# Antibody Fv against HesB

The target is the Fe-S cluster assembly protein HesB from Eubacteriales.

Target sequence: MEDMNILITNEAKKELDKLLASSDKTCIRILTRCITMTSDAKVDLELDEPNDNDNLYDVDGYKVIINKVLDSQMNYITISFGGLLSRGSFCVDVDFNFYY

Starting Fv, numbered sequentially along each chain: VH: EVQLVQSGAEVKKPGESLKISCKGSGYNFTKYSIAWVRQMPGKGLEWMGMIYPPYSIKRYSPSFQGQVTISADKSITTAYLQWSSLKASDTAMYYCAREPTRDDPDQLYWGQGTLVTVSS VL: DIVMTQTPLSSPVTLGQPASISCRSSQSLLTVFGVNALSWLQQRPGQPPRLLIYKADNRASGVPDRFSGSGAGTDFTLKISRVEAEDVGVYYCMQNVYRTQTFGGGTKVEIK

This is the structural model for those sequences.
């Protein structure tokens, strides 16, 4: 299958285990968050439950959900953890098909 | 200067194998996807598929899935399009193209084309 | 697969007169970031294609300002304000929003 490639780093897995253990949600949602109306958006993650508009993936035992429209526009996703010196946070790196 | 130089024209018989090449130069080969596009004689353009060399990520158009193999060799900055058994209907011009990135969205570069003729 | 439908198939034009080419897609080309990722290509006789317009209405480097693109969603137009002899060729719309890229069927522009 050459549809969606999703990679989760070992550091991200450790942190996802913590989040999932403290939540009643079972899935990791990949989503966009708008920064401005004109251009900029960010791909991020949150814990959630699937709906009819989602595709569901099993990635190393993690359930990852992505809205079908968003999914159709991405080539691959890397979920990592670790950050800037002042904070630790998840990073969702995405390769999109289009030239934004 | 970015260049994509394709291998020369081919005359083949049905059932023969073929591998044509697209050598990129003048840019970082690992930053860009390479697409293959077919143009049958007198017809329009058809996207066949692409490869992103760093992760060997490939996509094929449904019409070409299982019909051809796309590959790359990063060490010689070359992408390939390959048939295991040619058909007469494979007679066409084949282009490679370097797809733009977000940082240079208008930089679409094309190879000169490789004419493949398959006749009995 | 996304179907891209171009009209007309052929556009014979008198030198100096305008030409207009339509492209319709079976699905919206509006990306999740609000950009219409529709491109126009020109293929002169005997040459590889070249990029004219990207993101529906942005001219690529070196493209004369007589070429303009417009549209959104599923309906797009390429206009040539004053056709010159060098504009003879086939024009394609192309979408790259989805995992498989697709081209329109092409529109031949020729001088009558």
């Amino acid at each position: 299958m050459e549809d969606m490639n999703i990679l989760i780093t070992n550091e991200a897995k450790k942190e996802l285990d913590k989040l999932l253990a403290s939540s009643d949600k079972t899935c990791i949602r990949i989503l966009t968050r708008c920064i401005t109306m004109t251009s900029d958006a960010k791909v991020d993650l949150e814990l959630d439950e699937p709906n009819d508009n989602d595709n569901l993936y099993d990635v190393d035992g993690y359930k990852v959900i992505i809205n079908k429209v968003l999914d159709s526009q991405m080539n691959y996703i890397t979920i990592s953890f670790g950050g800037l010196l002042s904070r630790g946070s998840f990073c969702v790196d995405v390769d999109f098909n289009f030239y934004y | 200067e970015v260049q994509l130089v394709q291998s020369g024209a081919e005359v083949k018989k049905p059932g023969e194998s073929l591998k044509i090449s697209c050598k990129g130069s003048g840019y970082n080969f690992t930053k860009y996807s390479i697409a293959w596009v077919r143009q049958m004689p007198g017809k329009g353009l058809e996207w066949m598929g692409m490869i992103y060399p760093p992760y060997s990520i490939k996509r094929y158009s449904p019409s070409f899935q299982g019909q051809v193999t796309i590959s790359a060799d990063k060490s010689i900055t070359t992408a390939y399009l390959q048939w295991s058994s040619l058909k007469a209907s494979d007679t066409a011009m084949y282009y490679c193209a370097r797809e733009p990135t977000r940082d240079d969205p208008d930089q679409l570069y094309w190879g000169q084309g490789t004419l493949v003729t398959v006749s009995s | 697969d996304i179907v891209m439908t171009q009209t007309p198939l052929s556009s014979p034009v008198t030198l100096g007169q305008p030409a207009s080419i339509s492209c319709r897609s079976s699905q919206s080309l509006l990306t999740v970031f609000g950009v219409n990722a529709l491109s126009w290509l020109q293929q002169r006789p005997g040459q590889p294609p070249r990029l004219l317009i990207y993101k529906a209405d942005n001219r690529a480097s070196g493209v004369p300002d007589r070429f303009s693109g417009s549209g959104a969603g599923t309906d797009f137009t390429l206009k040539i304000s004053r056709v010159e002899a060098e504009d003879v060729g086939v024009y394609y719309c192309m979408q790259n929003v989805y995992r498989t890229q697709t081209f329109g069927g092409g529109t031949k522009v020729e001088i009558k």

All structures and binding changes here are computed predictions, not measurements.

## CDR-H2 and the light-chain loops

The first mutant has tyrosine in place of heavy-chain Ile57 and tryptophan in place of light-chain Val32, and computed binding stays about level. The tyrosine adds target Asn5 and Asn75 to the existing Tyr76 contact. The tryptophan reaches target Asn67 and Val69 and keeps the backbone hydrogen bond to Gln73. Touching more residues brings no net benefit, so the start remains the running best.

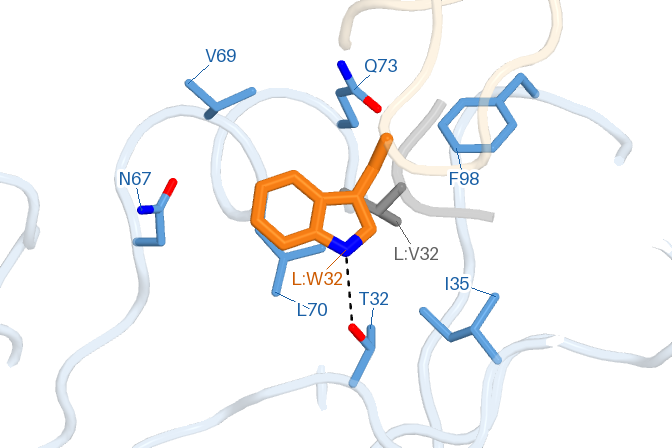
Tryptophan (orange) in place of light-chain Val32 (gray), with target residues including Thr32, Leu70 and Gln73 in blue. Each close-up shows one of several predicted models, with close polar atoms joined by dashes; some don't hold up in repeat predictions, and the text doesn't count them.

Tyrosine in place of light-chain Arg99 is disfavored by the calculation and dropped. The arginine forms a salt bridge with target Asp71 and hydrogen bonds to the Asp71 and Met74 backbones. The mutant cannot be placed reliably, but a neutral ring probably suits this oxygen-rich spot less than a flexible cation.

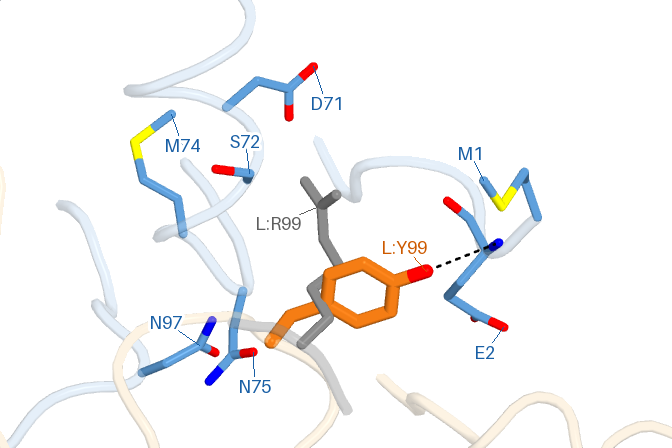
Tyrosine in place of light-chain Arg99, near target Asp71, Met74 and Asn97.

Phenylalanine in place of light-chain Val35 comes out ahead in the prediction and joins the running best. Valine touches only target Tyr100, whereas the ring lies against both Phe98 and Tyr100, likely burying more aromatic surface. Light-chain Leu30 and Asn96 also gain hydrogen bonds, while heavy-chain Arg59 loses one.

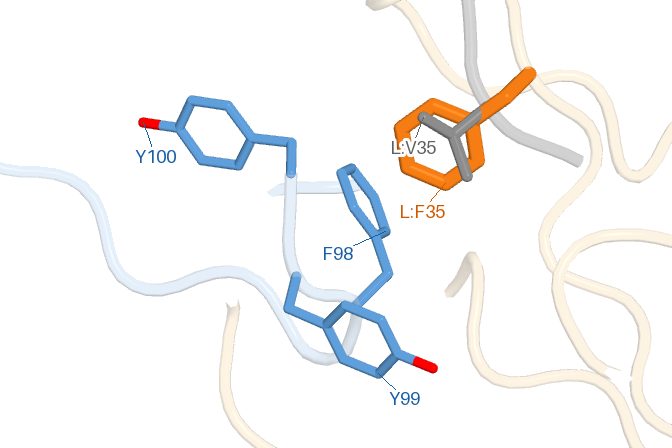
Phenylalanine in place of light-chain Val35, near target Phe98, Tyr99 and Tyr100.

With serine in place of heavy-chain Tyr52 and phenylalanine in place of heavy-chain Tyr55, computed binding goes up, and both edits carry forward. Both tyrosines touch target Tyr76 in the starting design, but neither position holds a lasting contact in the running best or this mutant. The backbone of heavy-chain Pro100 gains a hydrogen bond to target Tyr99, so the benefit may be indirect.

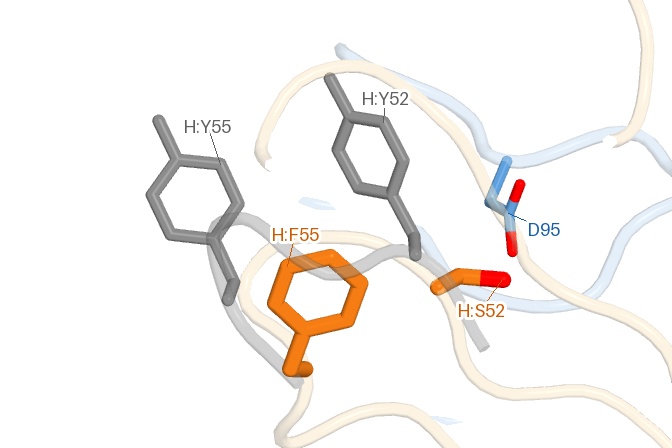
Serine and phenylalanine in place of heavy-chain Tyr52 and Tyr55, with target Asp95.

Lysine in place of heavy-chain Pro54 makes little predicted difference and is not kept. Neither residue engages the target. Heavy-chain Phe55 picks up target Tyr76, while the heavy-chain Pro100 hydrogen bond disappears.

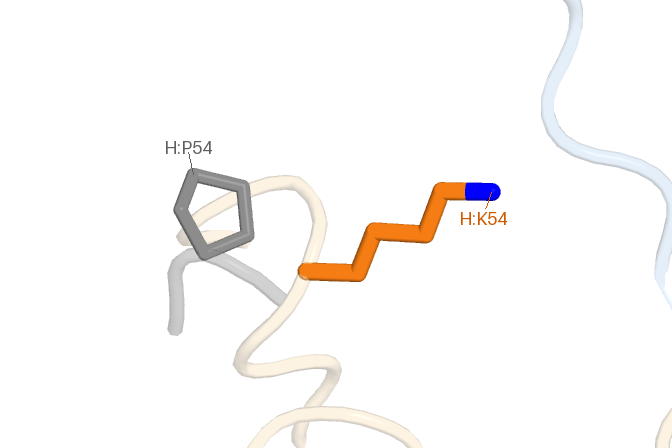
Lysine in place of heavy-chain Pro54, with no target residue close enough to draw.

## CDR-L1 and its neighbors

Aspartate in place of light-chain Phe33 and glutamine in place of light-chain Val97 give a large predicted loss and are discarded. The phenylalanine nestles among target Thr32, Ala41, Phe96, Phe98 and Tyr100, and the valine rests against Gln73. The mutant's arrangement is uncertain. A charge in that hydrophobic patch is plausibly costly, though the glutamine may contribute.

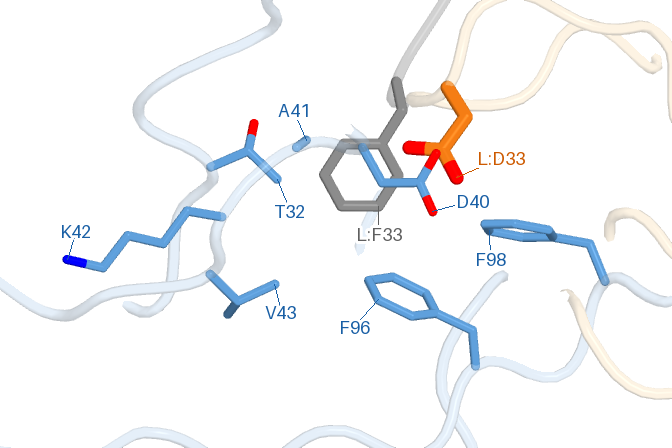
Aspartate in place of light-chain Phe33, near target Ala41, Phe96 and Phe98.

A mutant with serine in place of light-chain Val32 and histidine in place of light-chain Asn96 is predicted to bind much more weakly. Serine hydrogen-bonds to target Gln73 but gives up valine's contacts with Thr32, Val69 and Leu70. Histidine trades the hydrogen bond to target Asn97 for a backbone bond with Phe98 and contact with Tyr99. Lost nonpolar contact may be part of the cost, and neither edit is kept.

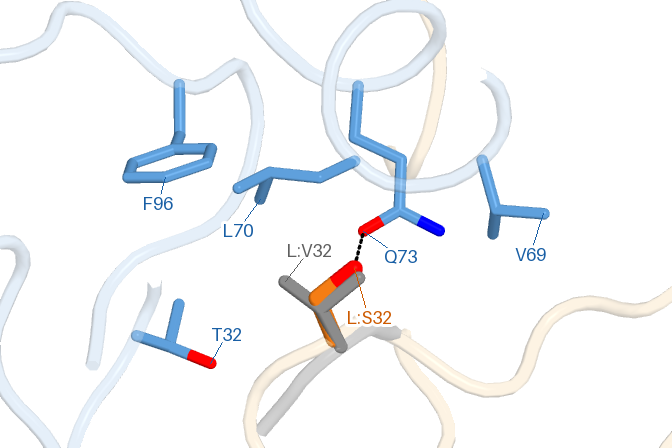
Serine in place of light-chain Val32, near target Val69, Leu70 and Gln73.

Serine in place of heavy-chain Arg102, with glutamate in place of light-chain Phe35, comes out behind in the prediction and is set aside. Arginine's salt bridge to target Asp40 and its hold on Tyr100 give way to a serine contact with Tyr99. Glutamate only grazes target Tyr100, where the ring covers Phe98 as well. Either loss could explain the result.

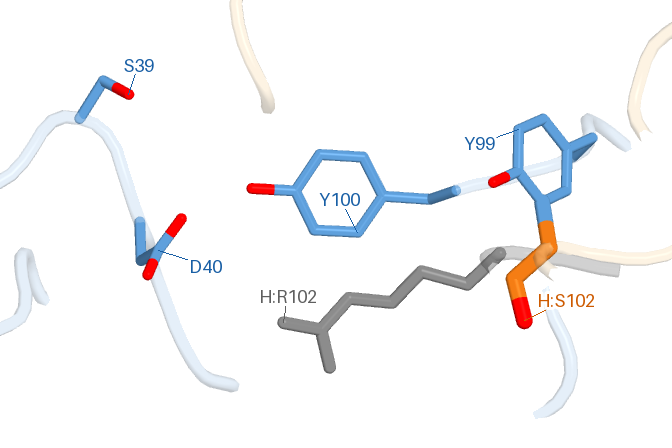
Serine in place of heavy-chain Arg102, near target Asp40, Tyr99 and Tyr100.

With lysine in place of light-chain Leu30 and tyrosine in place of light-chain Phe33, computed binding goes down, and the running best stands. Lysine preserves the backbone hydrogen bond to target Gln73. Tyrosine keeps the aromatic contacts but loses target Thr32. Its hydroxyl may fit the nonpolar patch poorly, though its effect cannot be separated from the lysine's.

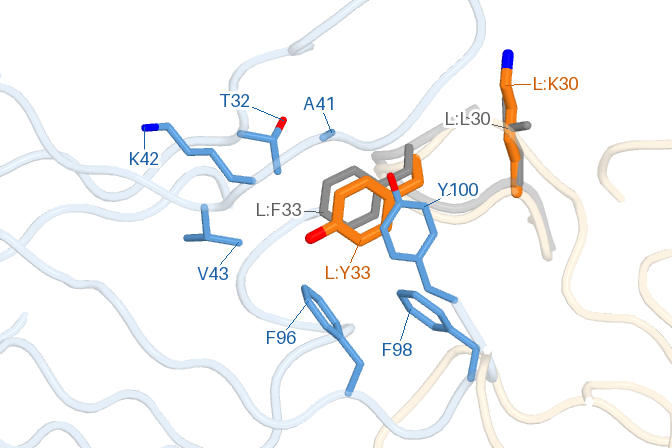
Lysine and tyrosine in place of light-chain Leu30 and Phe33, with target Thr32, Phe96 and Phe98.

## CDR-L3 and the surrounding loops

Lysine in place of light-chain Arg99 is about neutral in the calculation, so arginine stays. In the running best, arginine's only persistent contact is a hydrogen bond from its backbone to target Asn97. Lysine keeps it and adds contact with Ser72. Together with the tyrosine result, this suggests that either flexible cation will serve.

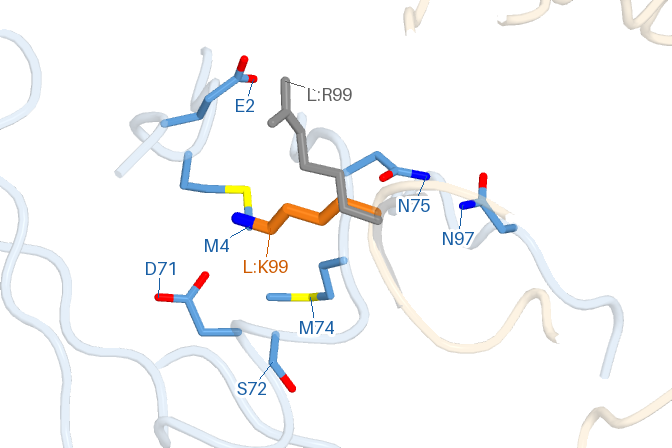
Lysine in place of light-chain Arg99, near target Asp71, Ser72 and Asn97.

Phenylalanine in place of heavy-chain Arg59 plus tyrosine in place of light-chain Val32 is strongly disfavored by the calculation and dropped. The arginine lies against target Asn75, and the valine against Thr32 and the helix bearing Val69, Leu70 and Gln73. No trustworthy structure emerges to explain the loss. The earlier mutant with tryptophan at light-chain position 32 holds level, so bulk there is unlikely to be the whole cause.

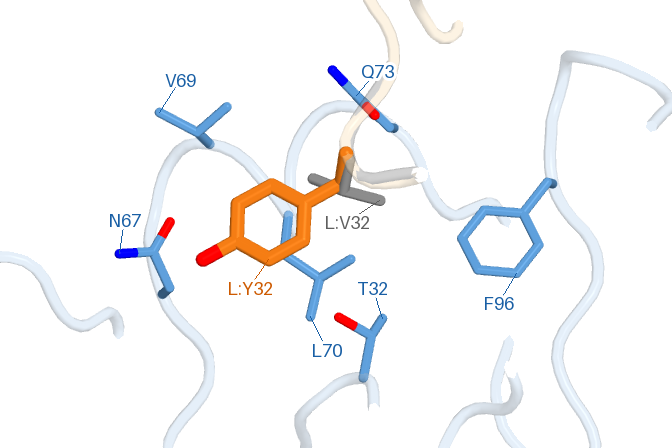
Tyrosine in place of light-chain Val32, near target Val69, Leu70 and Gln73.

Asparagine in place of heavy-chain Ser33 leaves predicted binding essentially unchanged and is not adopted. Neither residue holds the target. The heavy-chain Pro100 hydrogen bond again vanishes without evident cost, suggesting that it matters little.

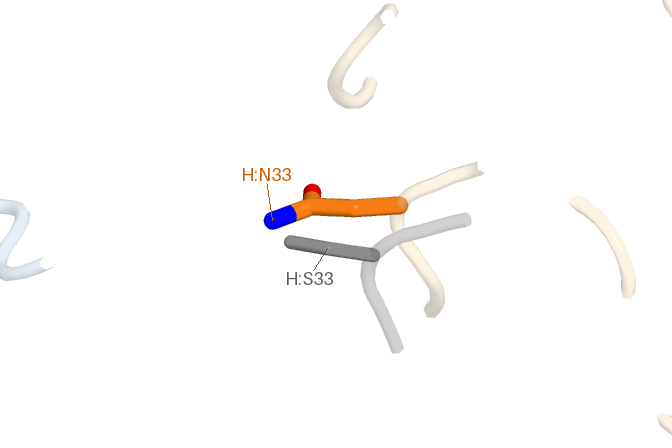
Asparagine in place of heavy-chain Ser33, with no target residue in drawing range.

Leucine in place of light-chain Lys55 and glutamate in place of light-chain Asn96 bring a predicted loss and are left out. The original residues hydrogen-bond to the backbones of target Tyr99 and Asn97, respectively, while their replacements merely brush that stretch. Neither new side chain can donate a hydrogen bond, which may be the reason.

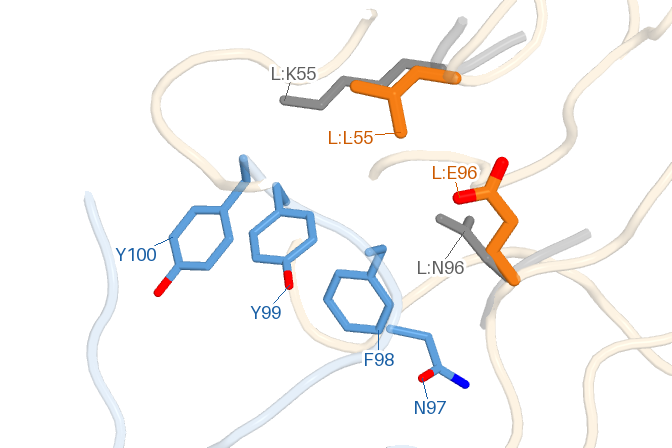
Leucine and glutamate in place of light-chain Lys55 and Asn96, with target Asn97 through Tyr100.

A mutant with valine in place of heavy-chain Glu99 and proline in place of light-chain Gln101 is predicted to bind more tightly and becomes the running best. Glutamate's faint contact with target Tyr99 disappears, and proline, like glutamine, only skims Asn97. Heavy-chain Arg59 regains a hydrogen bond to target Asn75. These contacts explain little, though removing a charge or stiffening CDR-L3 might help.

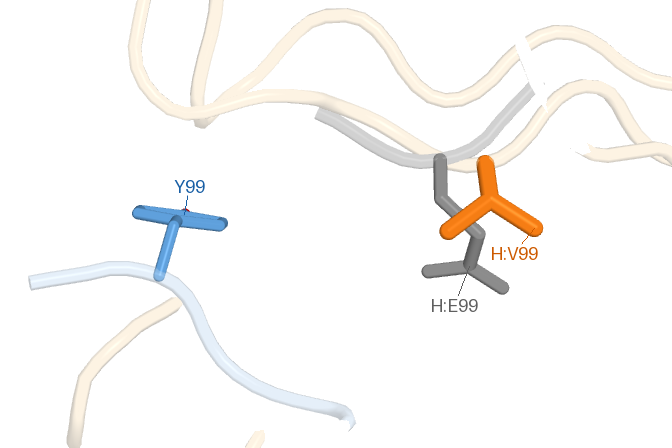
Valine in place of heavy-chain Glu99, with target Tyr99.

Valine in place of heavy-chain Ile57, with glycine in place of light-chain Tyr98, comes out behind in the prediction and is not retained. The shorter valine loses target Tyr76. Glycine keeps the backbone hydrogen bond to target Asn97 but has no ring to cover Ser72 and Gln73. Both edits remove contact surface, a likely source of the loss.

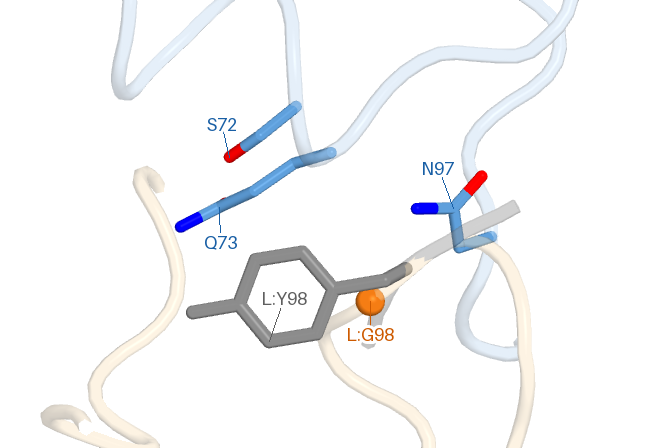
Glycine in place of light-chain Tyr98, near target Ser72, Gln73 and Asn97.

## CDR-H1 and CDR-H3

With serine in place of heavy-chain Lys31, computed binding hardly moves, and lysine stays. Neither side chain makes a lasting contact with the target.

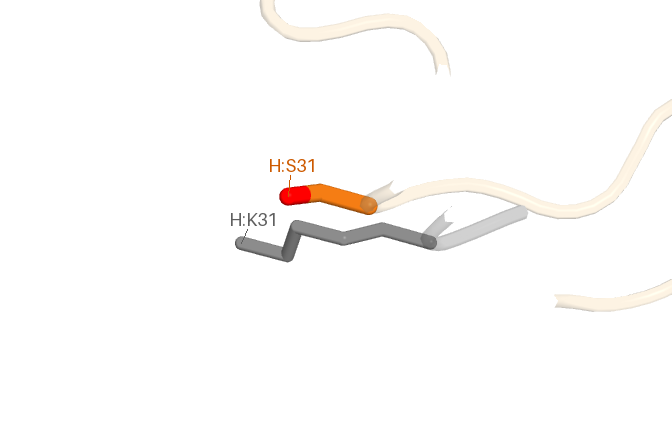
Serine in place of heavy-chain Lys31, with no target residue near enough to show.

Glutamate in place of heavy-chain Asp103 and glycine in place of heavy-chain Pro105 produce a large predicted loss and are discarded. Neither original residue holds the target, and of the replacements only glycine grazes Tyr100. However, heavy-chain Arg102 loses its hydrogen bond to target Tyr100, and light-chain Val32 and Phe33 lose target Val69 and Thr32, respectively. The edits may disturb the shape of CDR-H3 and shift its neighbors.

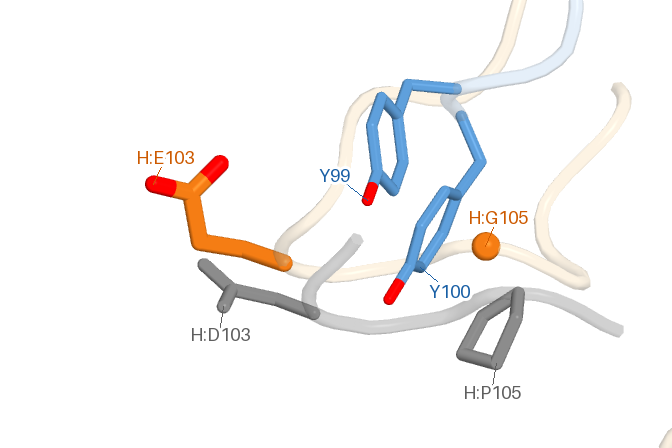
Glutamate and glycine in place of heavy-chain Asp103 and Pro105, with target Tyr99 and Tyr100.

## The whole interface

The overall best design carries heavy-chain Ser52, Phe55 and Val99 with light-chain Phe35 and Pro101. It is predicted to bind far more tightly than the start, and its interface is modelled with moderate confidence.

Final sequence: VH: EVQLVQSGAEVKKPGESLKISCKGSGYNFTKYSIAWVRQMPGKGLEWMGMISPPFSIKRYSPSFQGQVTISADKSITTAYLQWSSLKASDTAMYYCARVPTRDDPDQLYWGQGTLVTVSS VL: DIVMTQTPLSSPVTLGQPASISCRSSQSLLTVFGFNALSWLQQRPGQPPRLLIYKADNRASGVPDRFSGSGAGTDFTLKISRVEAEDVGVYYCMQNVYRTPTFGGGTKVEIK

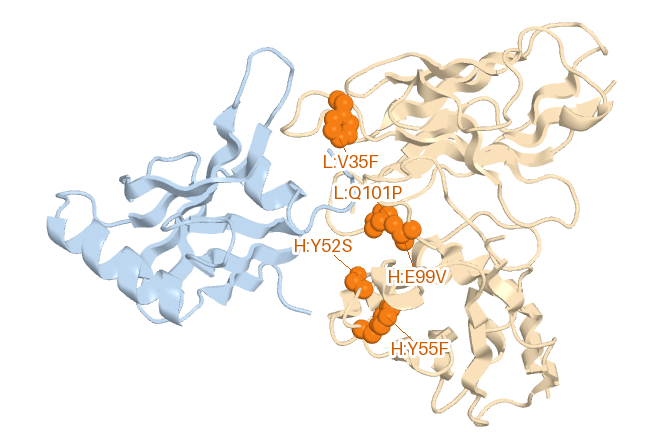
The final complex, with the target pale blue, the binder pale orange and the changed side chains as orange spheres.

The predictions favor nonpolar rings against the target's aromatic C-terminal stretch, with phenylalanine at light-chain positions 33 and 35. Light-chain Phe35 is the only gain traced to a single edit. Along the target helix from Val69 to Gln73, they favor keeping the contacts of light-chain Val32, Val97 and Tyr98, with arginine or lysine at light-chain position 99.

Hydrogen-bond donors at light-chain Asn96 and heavy-chain Arg102 meet the target's backbone, while heavy-chain Ile57 and Arg59 cover target Tyr76 and Asn75. The two retained pairs of edits appear to help indirectly, and heavy-chain Asp103 and Pro105 are best left alone as a pair.

The calculation disfavors tyrosine at light-chain position 99. It also disfavors mutants that put acids at light-chain positions 33, 35 or 96, add a hydroxyl to light-chain Phe33, or shrink light-chain Val32 or Tyr98, although each of these warnings rests on paired edits.